# A minibinder against a Bacteroidota phosphohydrolase

The binder covered a patch of a Bacteroidota phosphohydrolase made mostly of two loops. One, flanked by helical residues, was rich in serine, proline and glycine, and the other presented a proline, an aspartate and two aromatic rings.

Target sequence: MNIDPIEIIKRFYSPSGLLYALLVKHSADVANLAVEVVRKHPELGADEQFVREAAMLHDIGVCRTDAPDIYCFGTEPYIRHGFLGAEMLREIGLPMHARVAERHTGTGLTPEVLAEKGIILPPGIYTPQSIEEKIVCFADKFFSKSNPDRMKSPDKIRKSMAKYGEESVKRWDDMYALFG

Starting binder, 66 residues: LAEFVKRFSDAQLERMAEEGKRALDRRKDEVKAAGGKPFKDAEVRAIIRLINASHDELWRRVRARQ

Modelled complex:
């Protein structure tokens, strides 16, 4: 089923707004890189159209979070944006896109990471499982909403994963070996 | 603030958002020049909230006409 991610985003975001501009730019950059990964690695059998759609929608929950530097004044901690986006996508009948959104933060929010960071989420899987989920998670690491004109280096990404612990760094190394 | 912006016309809200964006840029530059962090500044945050509310009300009106 083909969906229009921009029309979905516009259900929650004002198209003339500051946040919309940053969200769409970031999401498009992630989608373009994710599709490149799909095309570079045809042996993985990833669904290109779904990857494009899911990448465009992966951050739809940011409007619910407190992140002033991207113009968000919601009430939730930023770290929850994947979970919140997944709730929004499930409400509109997109459970597979919701899985991408809730599993994309860092290299996945394992029970160990959630406990260490004091993050409270309902029981569930918050690490990428399918090949498409992994591709979107990987591509997402290269682009920041707060510095949208710059693509991060793999070394900078690796260093940023250290904040989540050694296992998160290893998961990044595994993703980079597979998709880089 | 969401209720406050409802009293203005579409043209007024568009003007408020555009003037707000210019004020935001000026205030961000002032805060940076003083060595501060723009997105922690109370005035920066207040300007952003007004811009957001203006655009949200305009979009609400567009959707209501459909």
């Amino acid at each position: 089923m083909n969906i229009d991610p921009i029309e979905i985003i516009k259900r929650f975001y004002s198209p003339s707004g500051l946040l919309y501009a940053l969200l769409v730019k970031h999401s498009a950059d992630v989608a373009n890189l994710a599709v490149e990964v799909v095309r570079k690695h045809p042996e993985l059998g990833a669904d290109e159209q779904f990857v494009r759609e899911a990448a465009m929608l992966h951050d739809i929950g940011v409007c619910r979070t407190d992140a002033p530097d991207i113009y968000c004044f919601g009430t939730e901690p930023y770290i929850r944006h994947g979970f919140l986006g997944a709730e929004m996508l499930r409400e509109i009948g997109l459970p597979m896109h919701a899985r991408v959104a809730e599993r994309h933060t860092g290299t996945g929010l394992t029970p160990e990471v959630l406990a260490e960071k004091g993050i409270i989420l309902p029981p569930g899987i918050y690490t990428p499982q399918s090949i498409e989920e992994k591709i979107v998670c990987f591509a997402d690491k290269f682009f920041s909403k707060s510095n949208p004109d710059r693509m991060k280096s793999p070394d900078k990404i690796r260093k940023s994963m250290a904040k989540y612990g050694e296992e998160s760094v290893k998961r990044w190394d595994d993703m980079y070996a597979l998709f880089g | 603030l969401a209720e406050f912006v409802k009293r203005f016309s579409d043209a007024q809200l568009e003007r408020m958002a555009e003037e707000g964006k210019r004020a935001l840029d000026r205030r961000k530059d002032e805060v940076k020049a003083a060595g501060g962090k723009p997105f922690k500044d109370a005035e920066v945050r207040a300007i952003i909230r007004l811009i957001n509310a203006s655009h949200d009300e305009l979009w609400r009106r567009v959707r209501a006409r459909q």

All structures and binding outcomes here were computed, and none was measured in the laboratory.

The starting binder lay against the patch mainly through helix 3, with further contacts from helix 2 and the loop between them. Each round mutated the best design so far and was compared with it.

## 1. E19R

E19R was expected to help binding. Neither the glutamate nor the arginine at this helix 2 position kept a lasting contact with the target, so the contacts did not explain the gain. The charge reversal was carried forward.

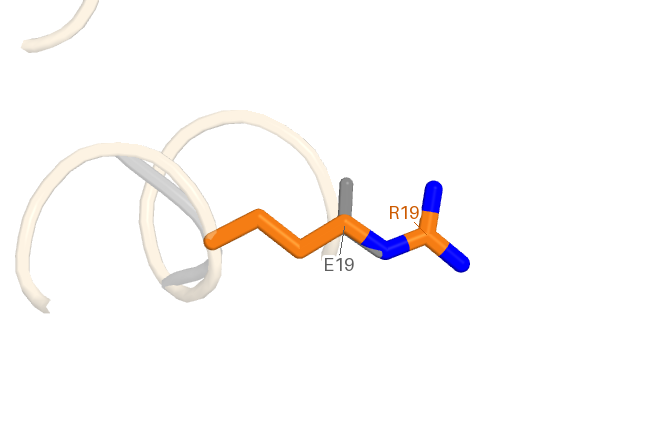
E19R has no target residue near enough to draw; close-ups show old side chains in gray, new ones in orange and target residues in blue. Only one of the repeated predictions is pictured each time, with dashes for its possible hydrogen bonds; some don't hold up in repeat predictions, and the text doesn't count them.

## 2. K21D

K21D was expected to hurt badly. Lys21, on helix 2, had rested against target Leu18, and with aspartate the binder could not be placed reliably. Lysine's long hydrocarbon stem can cover a leucine, whereas aspartate would probably bring a charge close to that nonpolar surface. Lys21 stayed.

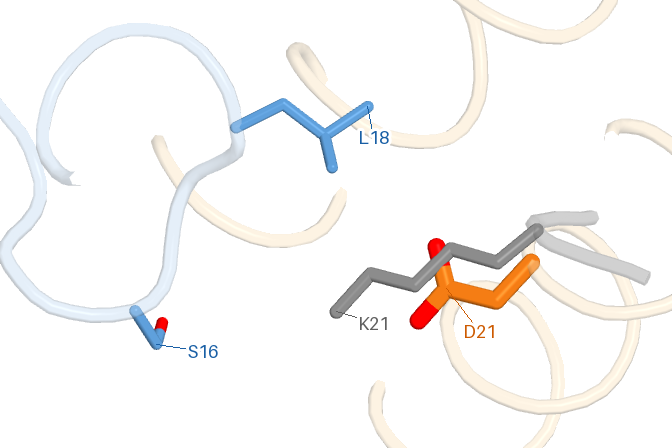
K21D beside target Ser16 and Leu18.

## 3. R45L+R49K+V62E

R45L+R49K+V62E, all on helix 3, was expected to help and became the best design so far. Arg45 had touched target Pro68 and Phe73, while Leu45 touched only Phe73. Lys49 lay against that ring as Arg49 had, and position 62 made no persistent contact before or after. Leucine may have suited the aromatic surface, but no mutation could be credited individually.

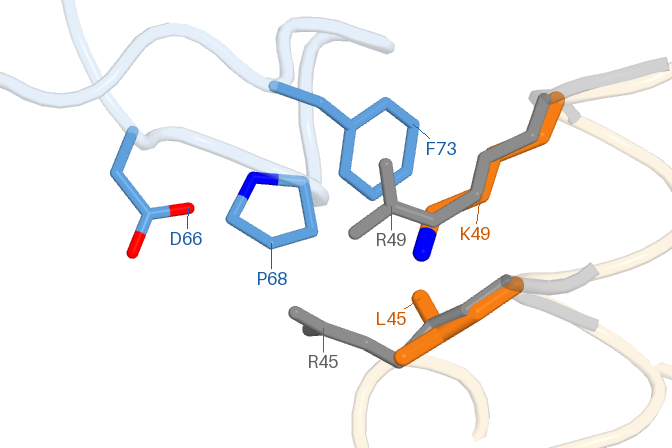
R45L and R49K with target Asp66, Pro68 and Phe73.

## 4. I51V+N52Q+R63Q

I51V+N52Q+R63Q was expected to hurt severely and was discarded. On helix 3, Ile51 had contacted target Leu18, Asn52 had hydrogen-bonded to the backbone of target Tyr71, and Arg63 had grazed target Arg11. The variant had no dependable binding arrangement. Glutamine's extra carbon could have misaligned the bond from position 52, though this round could not separate the three changes.

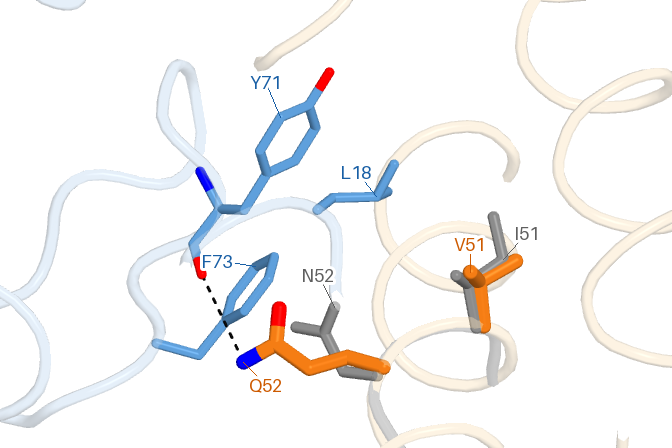
N52Q and I51V near target Leu18, Tyr71 and Phe73.

## 5. K49L+I51W

With K49L+I51W, binding was expected to suffer greatly. Lys49 had leaned on target Phe73 and Ile51 on target Leu18, but the variant's position on the target was uncertain. Both replacements were hydrophobic, yet tryptophan may have been too bulky for the space beside Leu18. Neither was kept.

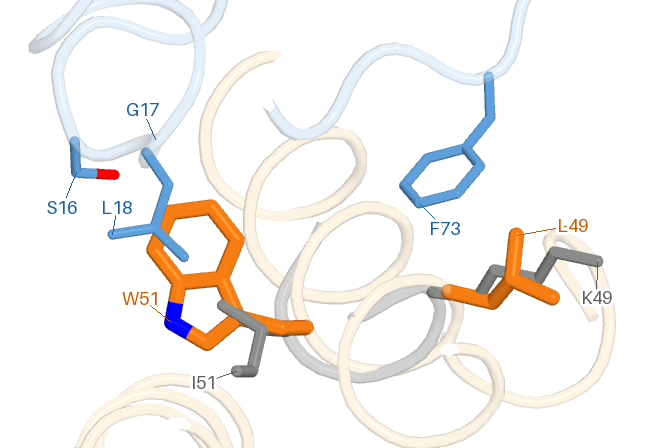
I51W and K49L with target Ser16, Gly17, Leu18 and Phe73.

## 6. I48F+K49G

I48F+K49G was expected to do substantial harm and was dropped. Ile48, on helix 3, had sat against target Tyr71 and Phe73, with Lys49 also on Phe73. No convincing complex emerged. Phenylalanine could have crowded the target's rings, while glycine removed a contacting side chain and tends to destabilize helices.

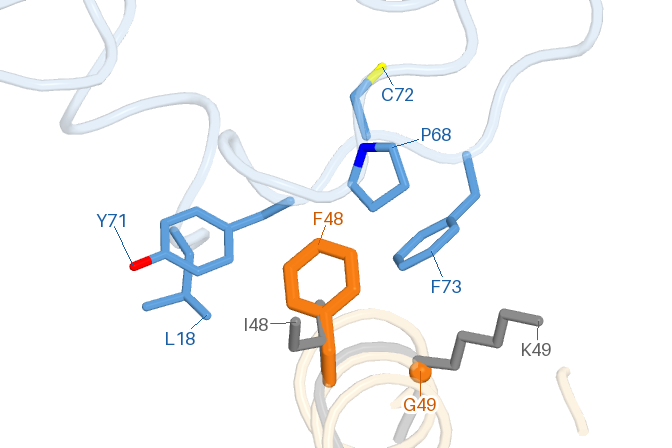
I48F and K49G, laid onto the earlier design's pose, with target Pro68, Tyr71 and Phe73 among the residues drawn.

## 7. F39I

F39I was expected to hurt, so Phe39 remained. This binder loop residue had covered target Pro68 and Asp69, whereas isoleucine reached only Asp69. A new hydrogen bond from binder Lys28 to target Tyr71 did not make up the difference. Aromatic faces stack well against proline, which suggested that the lost Pro68 contact mattered.

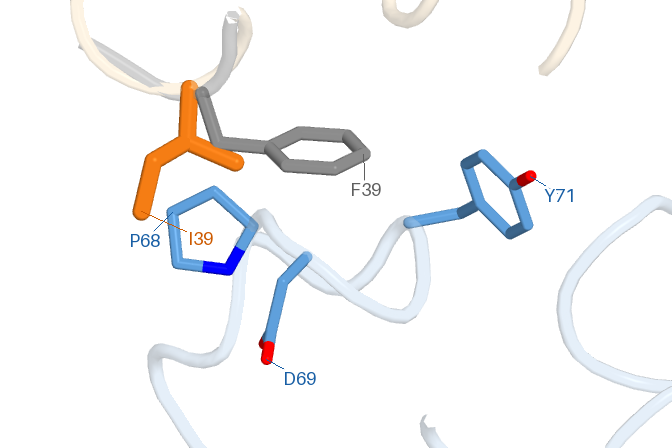
F39I against target Pro68, Asp69 and Tyr71.

## 8. R63Q

On its own, R63Q was expected to hurt considerably and was rejected. Arg63, near the end of helix 3, had only brushed target Arg11, and glutamine held no regular contact. So faint an interaction did not explain so large an effect. This mutation could, however, have accounted for much of the loss in round 4.

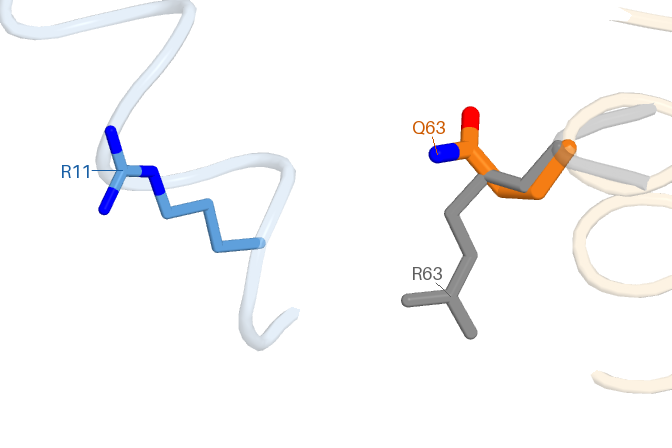
R63Q near target Arg11.

## 9. L45W

A large setback was expected from L45W. Leu45 had nestled against target Phe73, and with tryptophan the binder found no well-defined placement. The broad, rigid indole probably fitted poorly where flexible arginine and smaller leucine had both been accommodated. Leucine was retained.

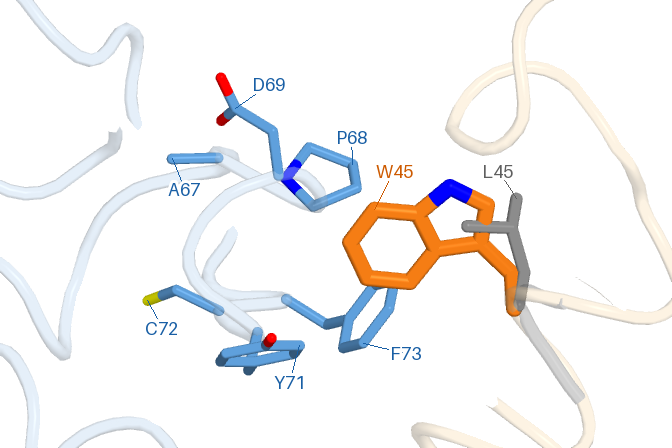
L45W, laid onto the earlier design's pose, beside the target loop including Pro68, Tyr71 and Phe73.

## 10. K28F

K28F was expected to hurt markedly and was not adopted. Lys28, on helix 2, had lightly touched target Tyr71, and phenylalanine formed no stable contact in its place. The ring could not offer the hydrogen bond that lysine made in round 7, although the contacts alone did not account for the size of the loss.

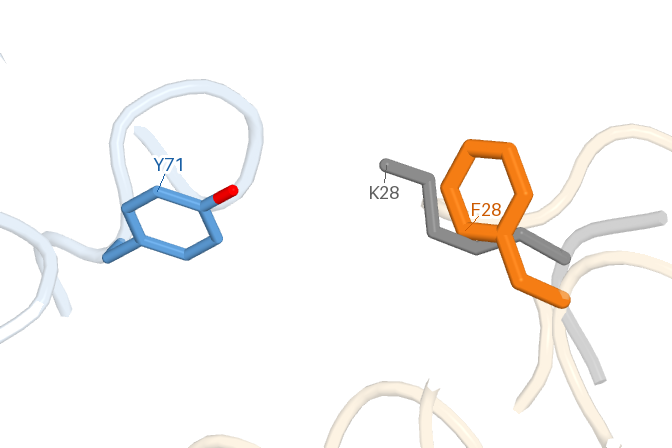
K28F near target Tyr71.

## 11. F39R+I48D

F39R+I48D was expected to damage binding heavily. Phe39 had covered target Pro68 and Asp69, and Ile48 had met target Tyr71 and Phe73. With both positions charged, the complex could not be modelled with confidence. Burying aspartate against aromatic rings was probably costly, and arginine gave up the phenyl ring at 39. Both mutations were set aside.

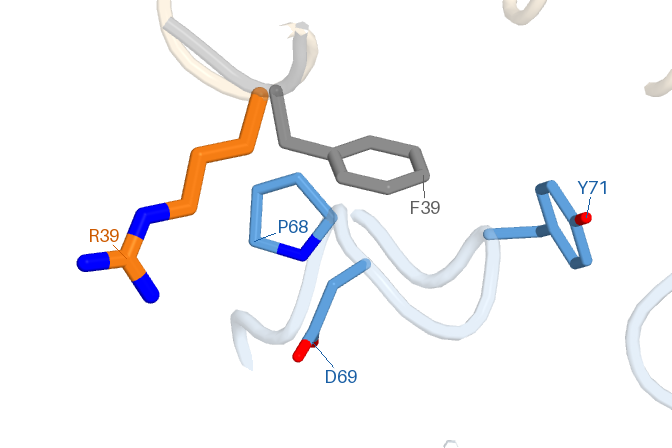
F39R, laid onto the earlier design's pose, with target Pro68, Asp69 and Tyr71.

## 12. H55Q+W59Y

H55Q+W59Y was expected to hurt and was not kept. Both helix 3 positions preserved their hydrogen bonds to the target backbone, 55 to Ser16 and 59 to Lys10. However, glutamine lost histidine's packing against target Ser16 and Gly17, and tyrosine still covered target Ser14 and Pro15 but lost tryptophan's packing against Lys10. The original rings apparently supplied useful surface contact beyond their hydrogen bonds.

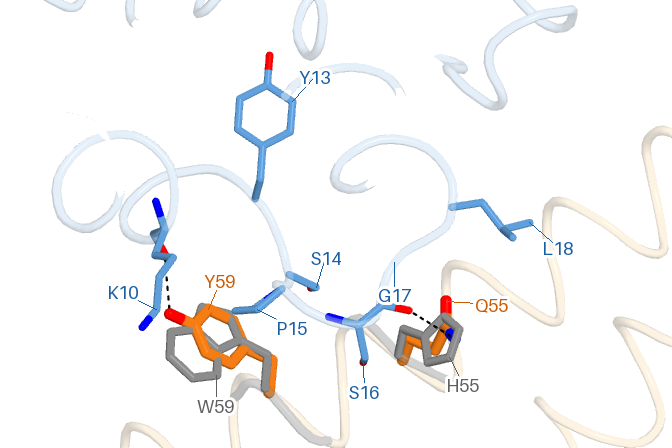
W59Y and H55Q along the target segment including Lys10, Ser14, Pro15, Ser16 and Gly17.

## 13. F39A+I48V+K49Y

For F39A+I48V+K49Y, the expected harm was large, and the variant was abandoned. The original residues had lined the target's aromatic loop, Phe39 at Pro68 and Asp69, Ile48 at Tyr71 and Phe73, and Lys49 at Phe73. No trustworthy arrangement remained. Removing the ring at 39 was a plausible cause given round 7, but the other mutations could have contributed.

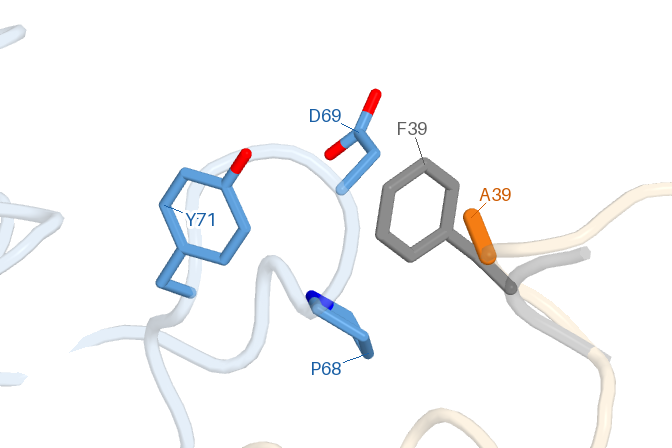
F39A, laid onto the earlier design's pose, with target Pro68, Asp69 and Tyr71.

## 14. K49Y+D56S

K49Y+D56S was expected to hurt a great deal, and neither mutation was retained. Lys49 had contacted target Phe73, and Asp56, further along helix 3, had hydrogen-bonded to target Ser14. The variant could not be positioned with any certainty. Serine may have been too short to preserve that bond, or tyrosine too broad beside Phe73.

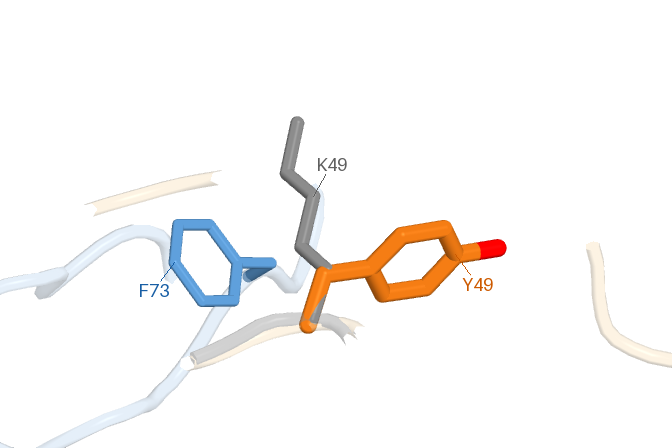
K49Y, laid onto the earlier design's pose, beside target Phe73.

## 15. L45F

L45F was expected to weaken binding sharply. Leucine had lain against target Phe73, while phenylalanine left the binder without a reliable placement. Together with round 9, this suggested that rigid aromatic side chains fitted poorly at 45, despite the neighbouring target ring. Leu45 stayed.

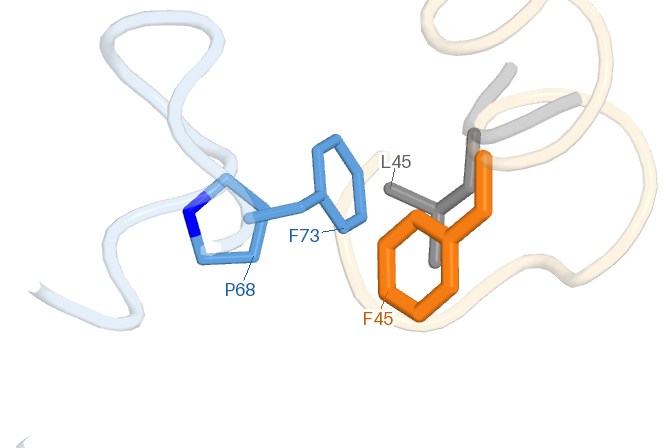
L45F with target Pro68 and Phe73.

## 16. F39Y+N52M

F39Y+N52M was expected to hurt severely and was discarded. The resulting complex was too uncertain for its contacts to be read. Tyrosine added a hydroxyl to the ring that had covered target Pro68 and Asp69, and methionine could not reproduce the side-chain hydrogen bond from Asn52 to the backbone of target Tyr71. Losing that bond seemed a likely cause, but it was not isolated.

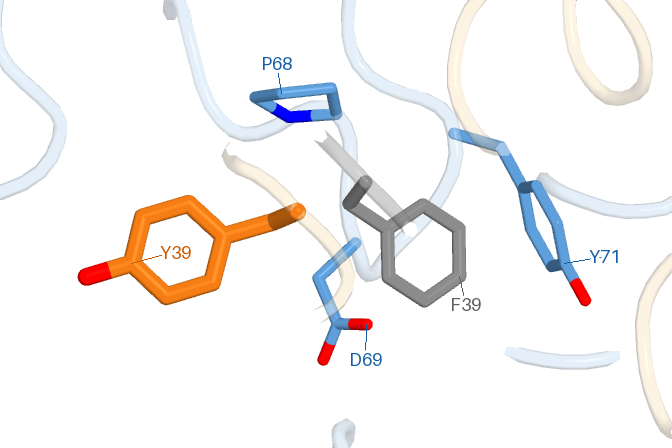
F39Y beside target Pro68, Asp69 and Tyr71.

## 17. I48A+I51N

I48A+I51N was expected to help and became the best design so far. Ala48 still met target Tyr71 and Phe73, while Asn51 only skimmed target Leu18, which isoleucine had contacted more fully. Elsewhere, binder Leu24 gained packing and Lys28 a hydrogen bond with Tyr71, and binder Asn52 came against Phe73 as Leu45 left it. Less bulk may have let the helices settle differently around the target's rings, although neither mutation was tested alone.

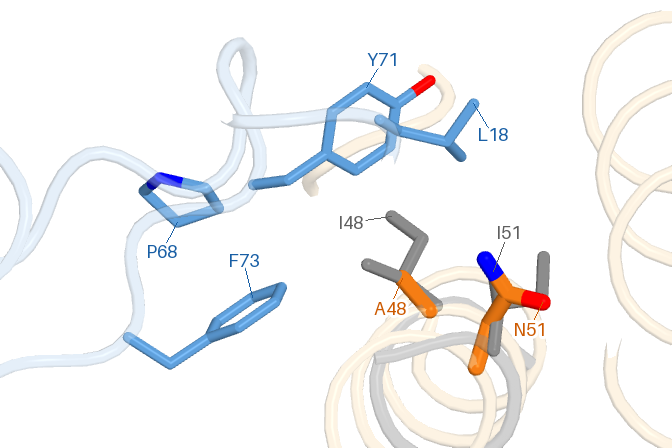
I48A and I51N with target Leu18, Pro68, Tyr71 and Phe73.

## 18. L24M+F39I

L24M+F39I was expected to hurt and was not carried forward. Met24, on helix 2, touched target Tyr71 as leucine had. Ile39 kept target Asp69 but lost phenylalanine's contacts with Pro68 and Tyr71, while binder Leu45 regained target Phe73. The resemblance to round 7 pointed to the missing ring, without excluding an effect of methionine.

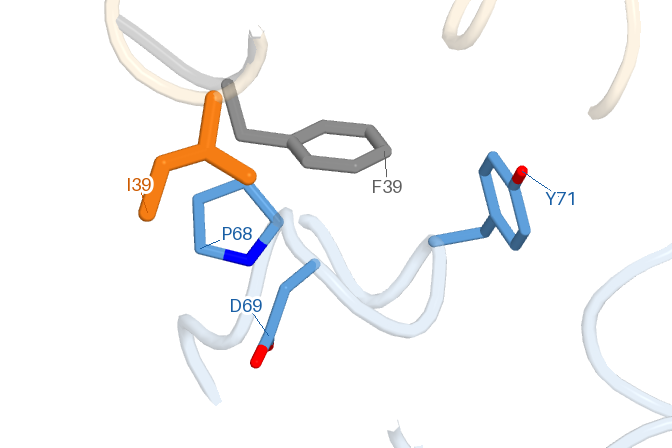
F39I with target Pro68, Asp69 and Tyr71.

## The final design and what the target wants

The best design overall came from round 17 and carried E19R+R45L+I48A+R49K+I51N+V62E. It was expected to bind far better than the start, and its interface was modelled with confidence.

Final sequence: LAEFVKRFSDAQLERMAERGKRALDRRKDEVKAAGGKPFKDAEVLAIAKLNNASHDELWRRERARQ

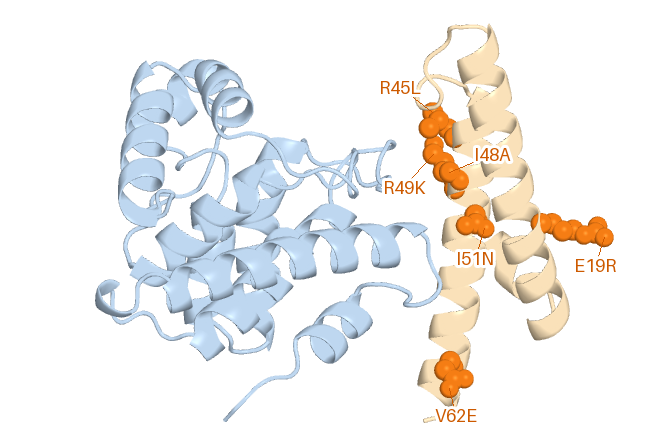
The whole final complex, with the target pale blue, the binder pale orange and side chains that differ from the start as orange spheres.

At the target's aromatic loop, the predictions favored a phenyl ring at binder position 39, spanning Pro68, Asp69 and Tyr71. Binder Leu24 and Lys28 supplied nonpolar contact and a hydrogen bond to Tyr71, and Asn52 bonded to its backbone. A small Ala48, introduced together with Asn51, fitted against both target rings, and the slender Lys49 lay along Phe73.

Around the other loop, the predictions favored a long lysine at binder position 21 over target Leu18, and rings able to both pack and hydrogen-bond: His55 at target Ser16 and Gly17, and Trp59 at target Lys10, Ser14 and Pro15. Binder Asp56 bonded to Ser14. Arginine was strongly preferred to glutamine at 63, and in the final design it bonded to the backbone of target Lys10.

The clearest changes to avoid, each predicted to hurt on its own, were aspartate at 21, phenylalanine at 28, isoleucine at 39, phenylalanine or tryptophan at 45, and glutamine at 63. Added bulk at 48 or 51 was disfavored only in combinations. Overall, the predictions favored keeping the existing rings and hydrogen bonds while leaving room for the target's own aromatic side chains.